Reading a nanobody interface on NrdR

The surface this nanobody covers on the transcriptional repressor NrdR is a set of helices and adjoining loops, where hydrophobic side chains lie among lysines and glutamates. Every structure here is modelled, so take each effect on binding as a prediction, not a measurement.

Target: MKCPYCDHTDTRVSDSRESKDQTSIKRRRECQNCEKRFSTYEKVLKLDLEVRKSNGQIEEFNIQKIKRSLLKACEKRPITLEQIENVLDGVLKDLKKVKEDHIPTDAIGKFVLKNIKDLDEIAFLKYAIVHNNYSSMNDFMKEIDKIKDFKGITYRRKPQKKCD

Starting nanobody: QVQLVESGGGLVQAGGSLRLSCAASGYTYSIWGMGWFRQAPGKEREGVAAMLFFGLKTLYADSVKGRFTISRDKGKNTVYLQMDSLKPEDTATYYCAALRKTDGGFVWAHWGQGTQVTVSS

Predicted structure:
Amino acid sequence: MKCPYCDHTDTRVSDSRESKDQTSIKRRRECQNCEKRFSTYEKVLKLDLEVRKSNGQIEEFNIQKIKRSLLKACEKRPITLEQIENVLDGVLKDLKKVKEDHIPTDAIGKFVLKNIKDLDEIAFLKYAIVHNNYSSMNDFMKEIDKIKDFKGITYRRKPQKKCD
Amino acid sequence: QVQLVESGGGLVQAGGSLRLSCAASGYTYSIWGMGWFRQAPGKEREGVAAMLFFGLKTLYADSVKGRFTISRDKGKNTVYLQMDSLKPEDTATYYCAALRKTDGGFVWAHWGQGTQVTVSS
Repeated sequence: MKCPYCDHTDTRVSDSRESKDQTSIKRRRECQNCEKRFSTYEKVLKLDLEVRKSNGQIEEFNIQKIKRSLLKACEKRPITLEQIENVLDGVLKDLKKVKEDHIPTDAIGKFVLKNIKDLDEIAFLKYAIVHNNYSSMNDFMKEIDKIKDFKGITYRRKPQKKCD
Repeated sequence: QVQLVESGGGLVQAGGSLRLSCAASGYTYSIWGMGWFRQAPGKEREGVAAMLFFGLKTLYADSVKGRFTISRDKGKNTVYLQMDSLKPEDTATYYCAALRKTDGGFVWAHWGQGTQVTVSS
């Protein structure tokens, strides 16, 4: 690793310690040229996860796509970048619980909505509108209002045999 | 696929209470709500209570407002119906249902087998 003081590339690890939550490794390093010491952090950069799209295509999980979608949904909302990072951390925690080898796109959208729900209702609705392929907030809310009287229910109650 | 399992039904005297539970399992990623419907013999099925969008929207039939409370387990796909001040007219088979997003909109697409609630006078 390059020394931050003299730019020499021969630096040695003198000590390594895990963080308290075991998610990162702090390393103490010494430059072999100027003998100055500095610390570095090692953290998981990405997860080796695959996503199944609605059309059946498989692609690599990309956290930056989720972050871009969140930034767009939170545009002009009183939401900090730190709060957005907390939502992403929550999504990653939920993704680790998925047992499938290929994560469905529906699961990603659901986890994003789960983690943003209590943060900002407008940002939640903006993400939900796009995720559910609605053209406007008004169209989405009209659909939700159809449910309010339990109307619009398609009930498949009449199979040929219920108990068999 | 989605499976819904109800429990908590039974026989109770008027004025009593019961708590129903429904656990969803399987492919739940397209499920945006869970709710309770009921059907008495010879009558049409009617909605009772529902919880949508992680609790953002809660629905009650007028006949049960103030007596029934729907709630959810935050860590699981489980909803509960607390039924207080029960009346003989609450006697029915109670069904859990799950709201799914389809191309045509939101639909109550998944149903449990039902649990019997009987309220004696």

Numbering is sequential along each chain, without an antibody scheme. Each candidate mutates the binder and is compared with the baseline, the best design so far.

1. Problem: Binder W108, in CDR3, rests on target I147 and I153. How does W108→E affect recognition? Solution: Predicted recognition suffers. The pose shifts, E108 lies against target R156, and CDR1 loses contacts with target P104 and K110. A charged carboxylate is probably a poor substitute for a ring between isoleucines.

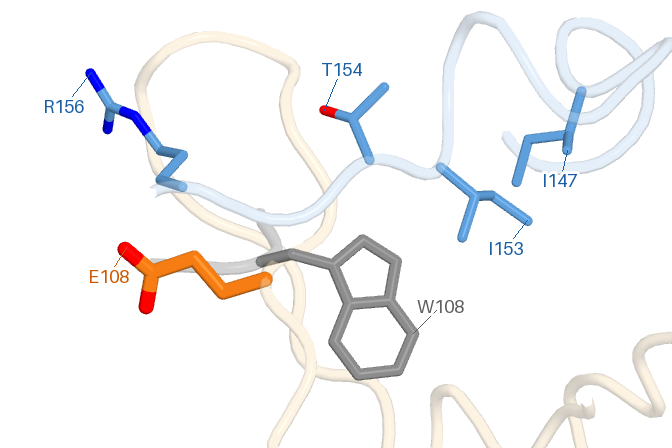
W108→E near target I147, I153 and R156, with the old side chain gray, the new one orange and target residues blue. Only one of the repeated predictions is pictured each time, with dashes for its possible hydrogen bonds; the discussion ignores those that don't recur across predictions.

2. Problem: Binder W32, in CDR1, meets target K110, L113 and H131, while A50, in CDR2, touches target F150. Do W32→D and A50→Q together enhance binding? Solution: No, predicted binding falls sharply. No reliable pose emerges. Both mutations put polar groups into nonpolar contacts, but we cannot divide the blame.

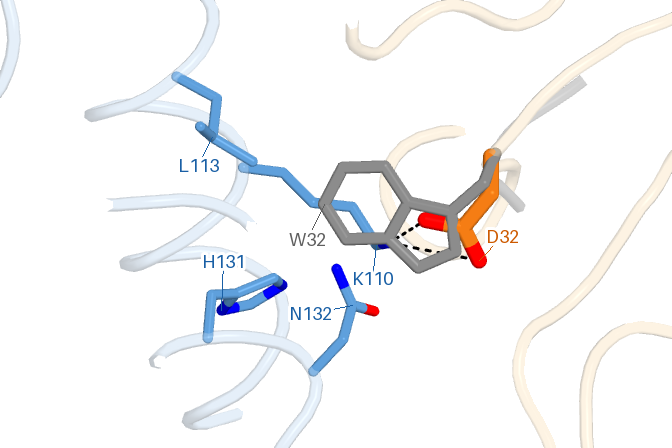
W32→D with target K110, L113, H131 and N132.

3. Problem: Binder F54, in CDR2, lies against target K110, L113, K114 and K117, and its backbone hydrogen-bonds to K117. Does F54→V make a better or a worse binder? Solution: A much worse one, by prediction. The model cannot place it with confidence. Lysine stems offer a greasy surface, and valine is probably too short to span them.

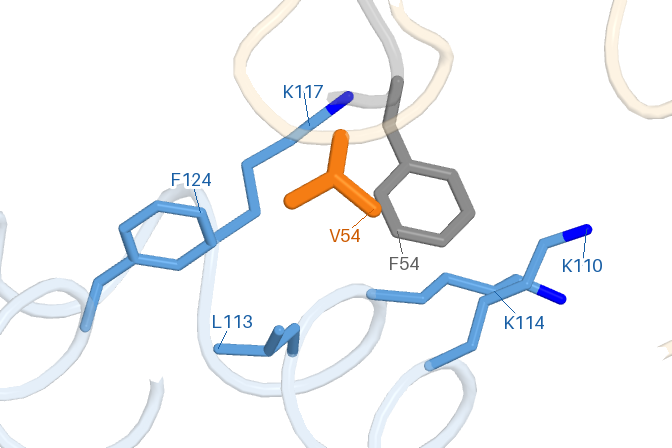
F54→V with target K110, L113, K114, K117 and F124.

4. Problem: Binder K57, in CDR2, leans on target I144. What does K57→V do to recognition? Solution: Predicted recognition improves, and V57 enters the baseline. In a shifted pose it touches target Y155, while binder Y29 gains target F111. Removing a positive charge near hydrophobic residues and target K148 may help, though the shift obscures the cause.

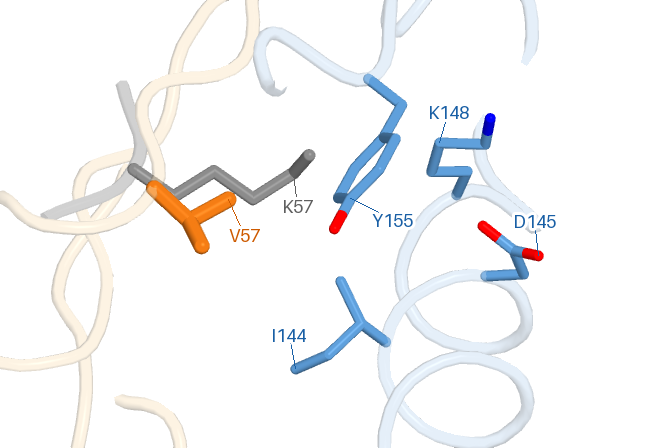
K57→V with target I144, D145, K148 and Y155.

5. Problem: Binder W108 now contacts target I147 and F150. Does W108→Y enhance binding? Solution: No, computed binding drops steeply. Y108 moves to target I153 as the pose changes, and CDR1 loses its hold on target P104 and K110. In these surroundings, the smaller ring apparently cannot keep the binder seated.

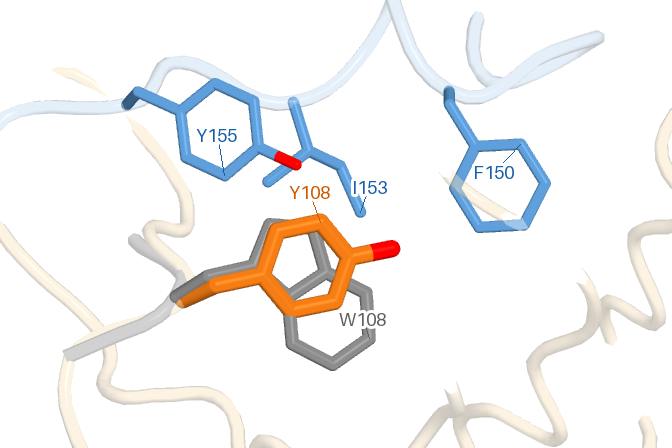
W108→Y near target F150, I153 and Y155, with the old binder laid onto the new pose.

6. Problem: Binder F54 covers target K110, L113, K114, K117 and F124, and L99, in CDR3, touches target I147. Is the binder better or worse with F54→L and L99→I? Solution: It is predicted to be far worse. No dependable complex forms in the model. Together with candidate 3, this suggests that position 54 needs its ring, although L99→I may contribute.

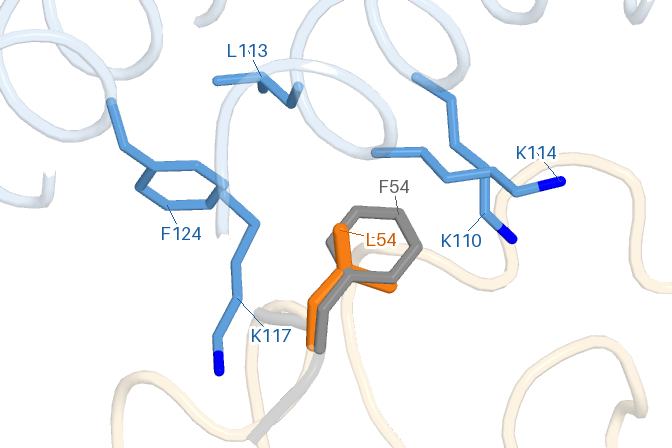
F54→L near target K110, L113, K114, K117 and F124, with the variant laid onto the earlier pose.

7. Problem: Binder W108 still sits on target I147 and F150. How does W108→E affect recognition with V57 present? Solution: Modelled recognition suffers badly. This time the pose itself is uncertain. Again, the hydrophobic patch seems to reject a charge.

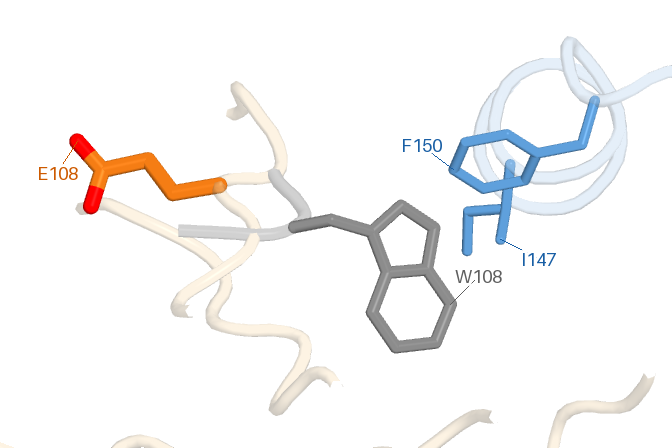
W108→E near target I147 and F150, with the variant laid onto the earlier pose.

8. Problem: Binder L56, in CDR2, touches target E121, F124 and L125. Does L56→W enhance binding? Solution: Yes, predicted binding strengthens, and the baseline takes W56. It keeps those partners, reaches target F140 and M141, and hydrogen-bonds to E121. The indole likely suits this site by filling a broad hydrophobic hollow while offering its NH to the glutamate.

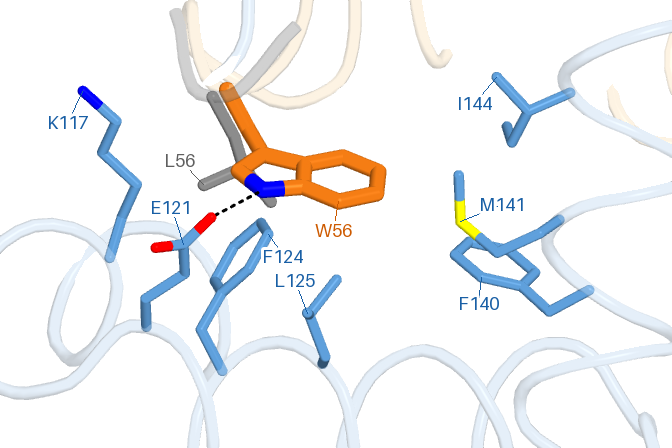
L56→W with target E121, F124, L125, F140 and M141.

9. Problem: Binder W56 occupies that hollow, and W108 contacts target I147. Do W56→M and W108→I give a better or a worse binder? Solution: The prediction is a far worse one. M56 loses target F140, M141 and the hydrogen bond to E121. The pose shifts, with I108 against target I153 and Y155. Losing either large ring could be responsible.

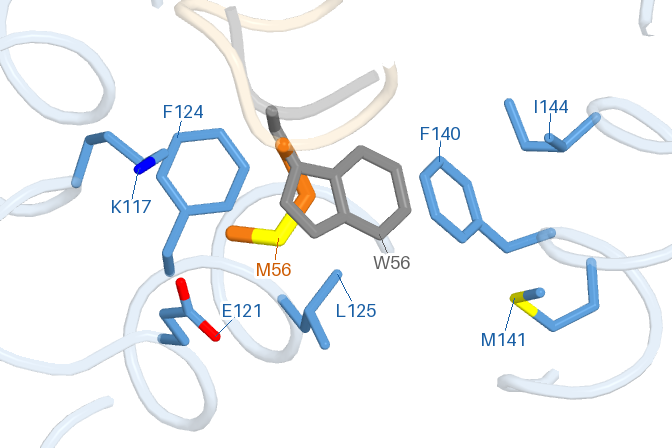
W56→M with target E121, F124, L125, F140 and M141.

10. Problem: Binder Y29, in CDR1, hydrogen-bonds to target E100 and covers P104, D106 and A107, while binder L59, in CDR2, touches target I147. What happens to recognition with Y29→V and L59→M? Solution: It is expected to deteriorate greatly. The model finds no convincing placement. Valine lacks tyrosine's reach and hydroxyl, a plausible cost, but neither mutation is tested alone.

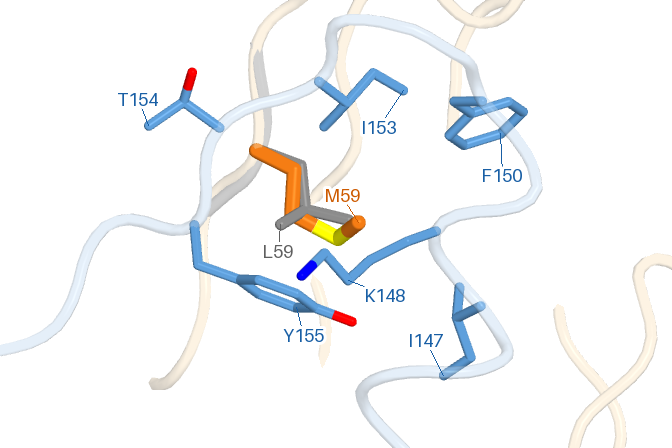
L59→M near target I147, K148 and F150, with the variant laid onto the earlier pose.

11. Problem: Binder I31, in CDR1, hydrogen-bonds through its backbone to target K110. Does I31→L enhance binding? Solution: No, predicted binding is much reduced. L31 makes no consistent contact, the pose moves, and CDR1 loses further hydrogen bonds to target E100, D106 and K110. Since leucine has the same backbone atoms, isoleucine's branching may be what shapes the loop.

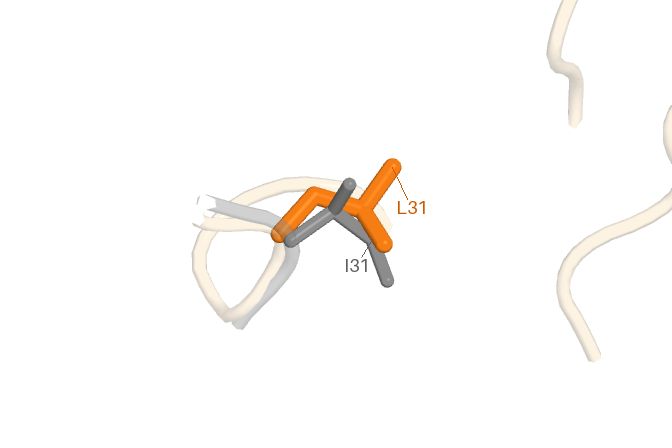
I31→L, with the old binder laid onto the new pose and no target residue close enough to draw.

12. Problem: Binder L59 and W108 both touch target I147. Do L59→V and W108→Y make the binder better or worse? Solution: Better, by prediction, and both join the baseline. V59 contacts target K148 and F150. Y108 lies on target I147 and F150, hydrogen-bonds to the I147 backbone, and pairs its own backbone with target G152 and T154. Recall that W108→Y fared badly in candidate 5. Perhaps V59 makes room for this arrangement, but W56 has also arrived since then, so neither new mutation earns sole credit.

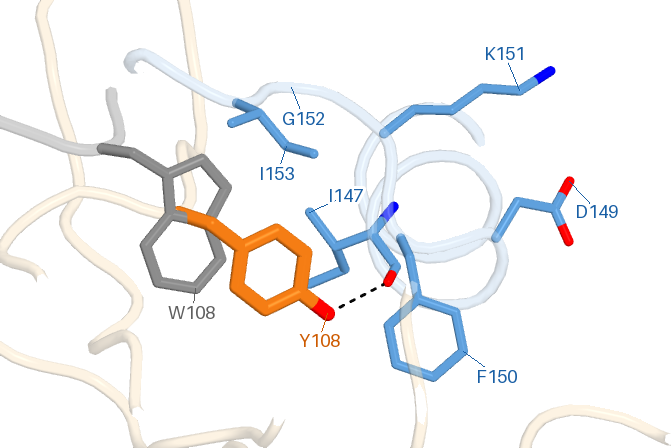
W108→Y with target I147, F150, G152 and I153.

13. Problem: Binder L52, in CDR2, touches target I147, and Y108 makes the contacts just described. How do L52→P and Y108→F affect recognition? Solution: Computed recognition suffers severely. P52 still meets I147. F108 keeps the backbone pairing but loses target F150 and the hydrogen bond to I147. Binder F54 and W56 lose their hydrogen bonds too. The missing hydroxyl, a proline-distorted CDR2, or both could explain this.

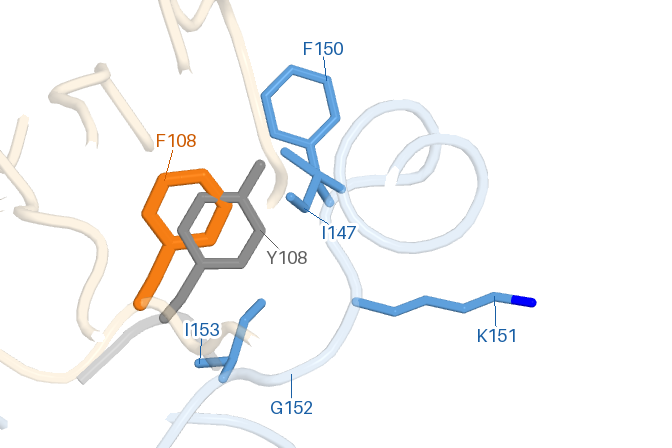
Y108→F with target I147, F150, G152 and I153.

14. Problem: Binder V59 rests against target K148 and F150. Does V59→E enhance binding? Solution: No, predicted binding is essentially unaltered, and V59 stays. E59 keeps both partners. Its methylenes may supply enough packing, with the charge tolerated beside the lysine, though no salt bridge appears.

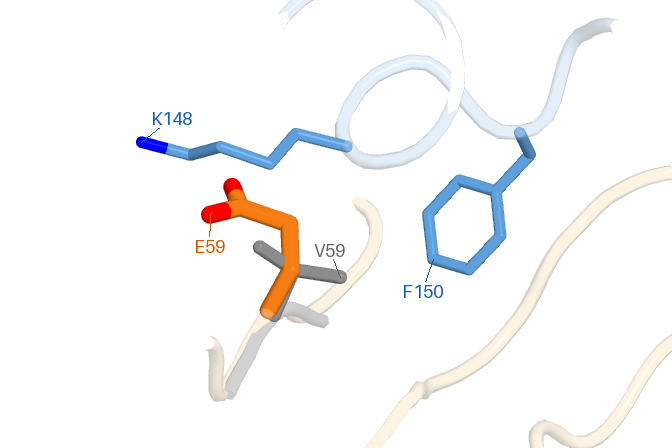
V59→E with target K148 and F150.

15. Problem: Binder W56 hydrogen-bonds to target E121 and contacts F124, L125, F140, M141 and I144. Is W56→V a better or a worse binder? Solution: A far worse one, as modelled. V56 has no lasting contact, and binder F54 and Y108 lose hydrogen bonds to target K117 and I147. Valine presumably leaves the hollow empty, so hydrophobicity without reach is not enough.

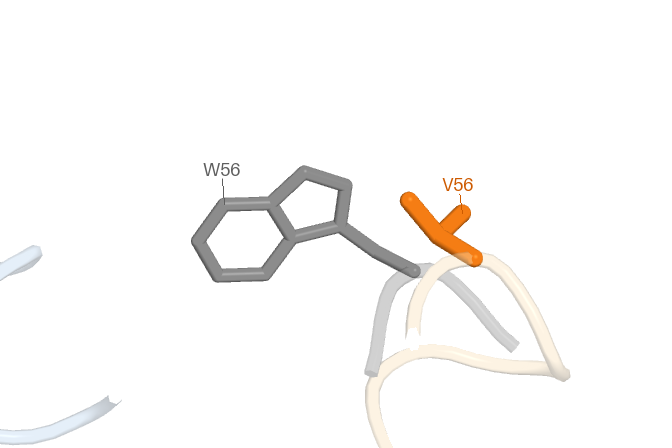
W56→V, with the old binder laid onto the new pose and no target residue close enough to draw.

16. Problem: Binder V59 sits by target K148 and F150. What is the effect of V59→G on recognition? Solution: Predicted recognition declines. Glycine only grazes those residues, the pose shifts, and binder Y108 loses hydrogen bonds to target I147, G152 and T154. A side chain at 59 seems to brace this region.

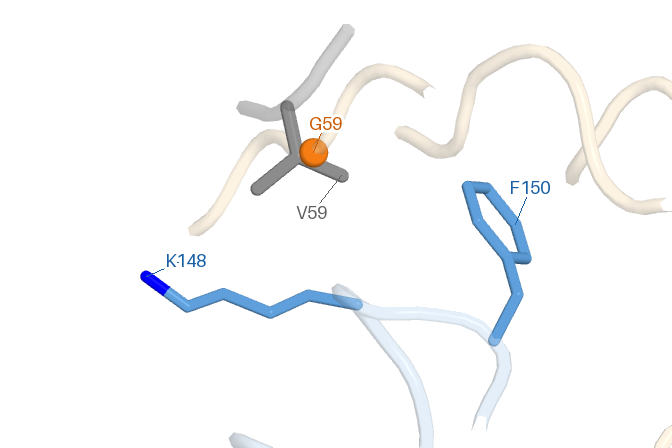
V59→G with target K148 and F150.

17. Problem: Binder V59 contacts target K148 and F150, and L99 contacts target I147. Do V59→A and L99→Q enhance binding? Solution: No, they reduce predicted binding. A59 retains only K148, Q99 still meets I147, and binder W56 loses target M141 and I144. Less packing at 59 would agree with the glycine result, but a polar amide beside isoleucine could also be costly.

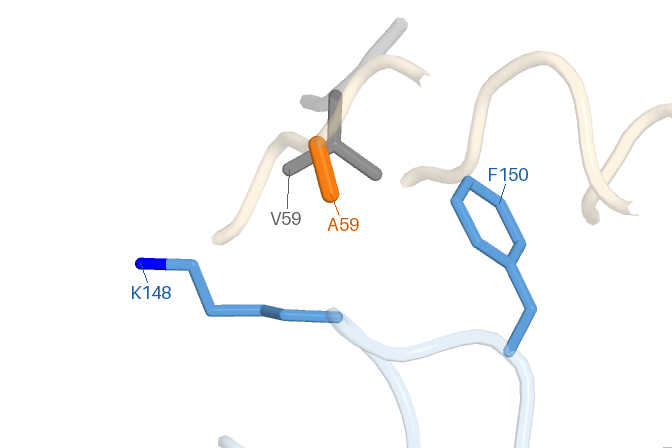
V59→A with target K148 and F150.

The best design overall is candidate 12, which carries L56→W, K57→V, L59→V and W108→Y. It is predicted to bind far better than the starting nanobody, and its modelled interface is confident.

Final nanobody: QVQLVESGGGLVQAGGSLRLSCAASGYTYSIWGMGWFRQAPGKEREGVAAMLFFGWVTVYADSVKGRFTISRDKGKNTVYLQMDSLKPEDTATYYCAALRKTDGGFVYAHWGQGTQVTVSS

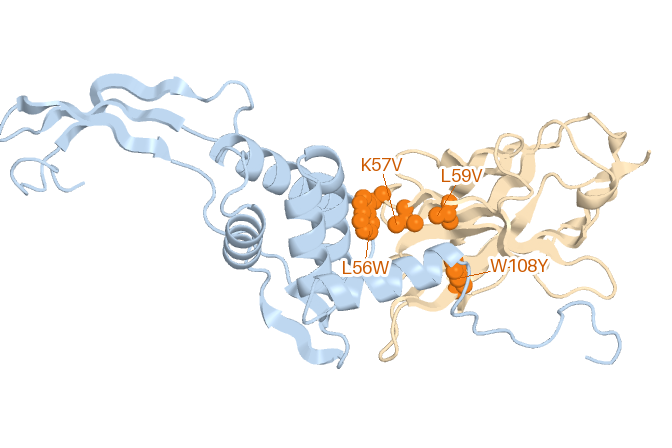
The final complex, with the target pale blue, the binder pale orange and side chains that differ from the start as orange spheres.

So what does this target want from a binder? On its helices, the predictions favor large aromatics: phenylalanine at binder position 54, across target L113 and the neighbouring lysine stems, and tryptophan at 56, filling the hollow around target F124, L125, F140 and M141 while hydrogen-bonding to E121. In CDR1 they favor keeping I31. Binder Y29 and W32 also look worth keeping, though each is changed only alongside another mutation.

Around target I147 through T154, the predictions favor an aromatic at binder position 108, with tyrosine succeeding only in the company of V59 and W56. Position 59 appears to need enough side chain to meet target K148 and F150, and valine and glutamate serve comparably. At binder position 57, valine is preferred to lysine. The predictions argue against small side chains at 54 and 56, glycine at 59 and a negative charge at 108, and against assuming that a conservative mutation is harmless or behaves alike on every baseline.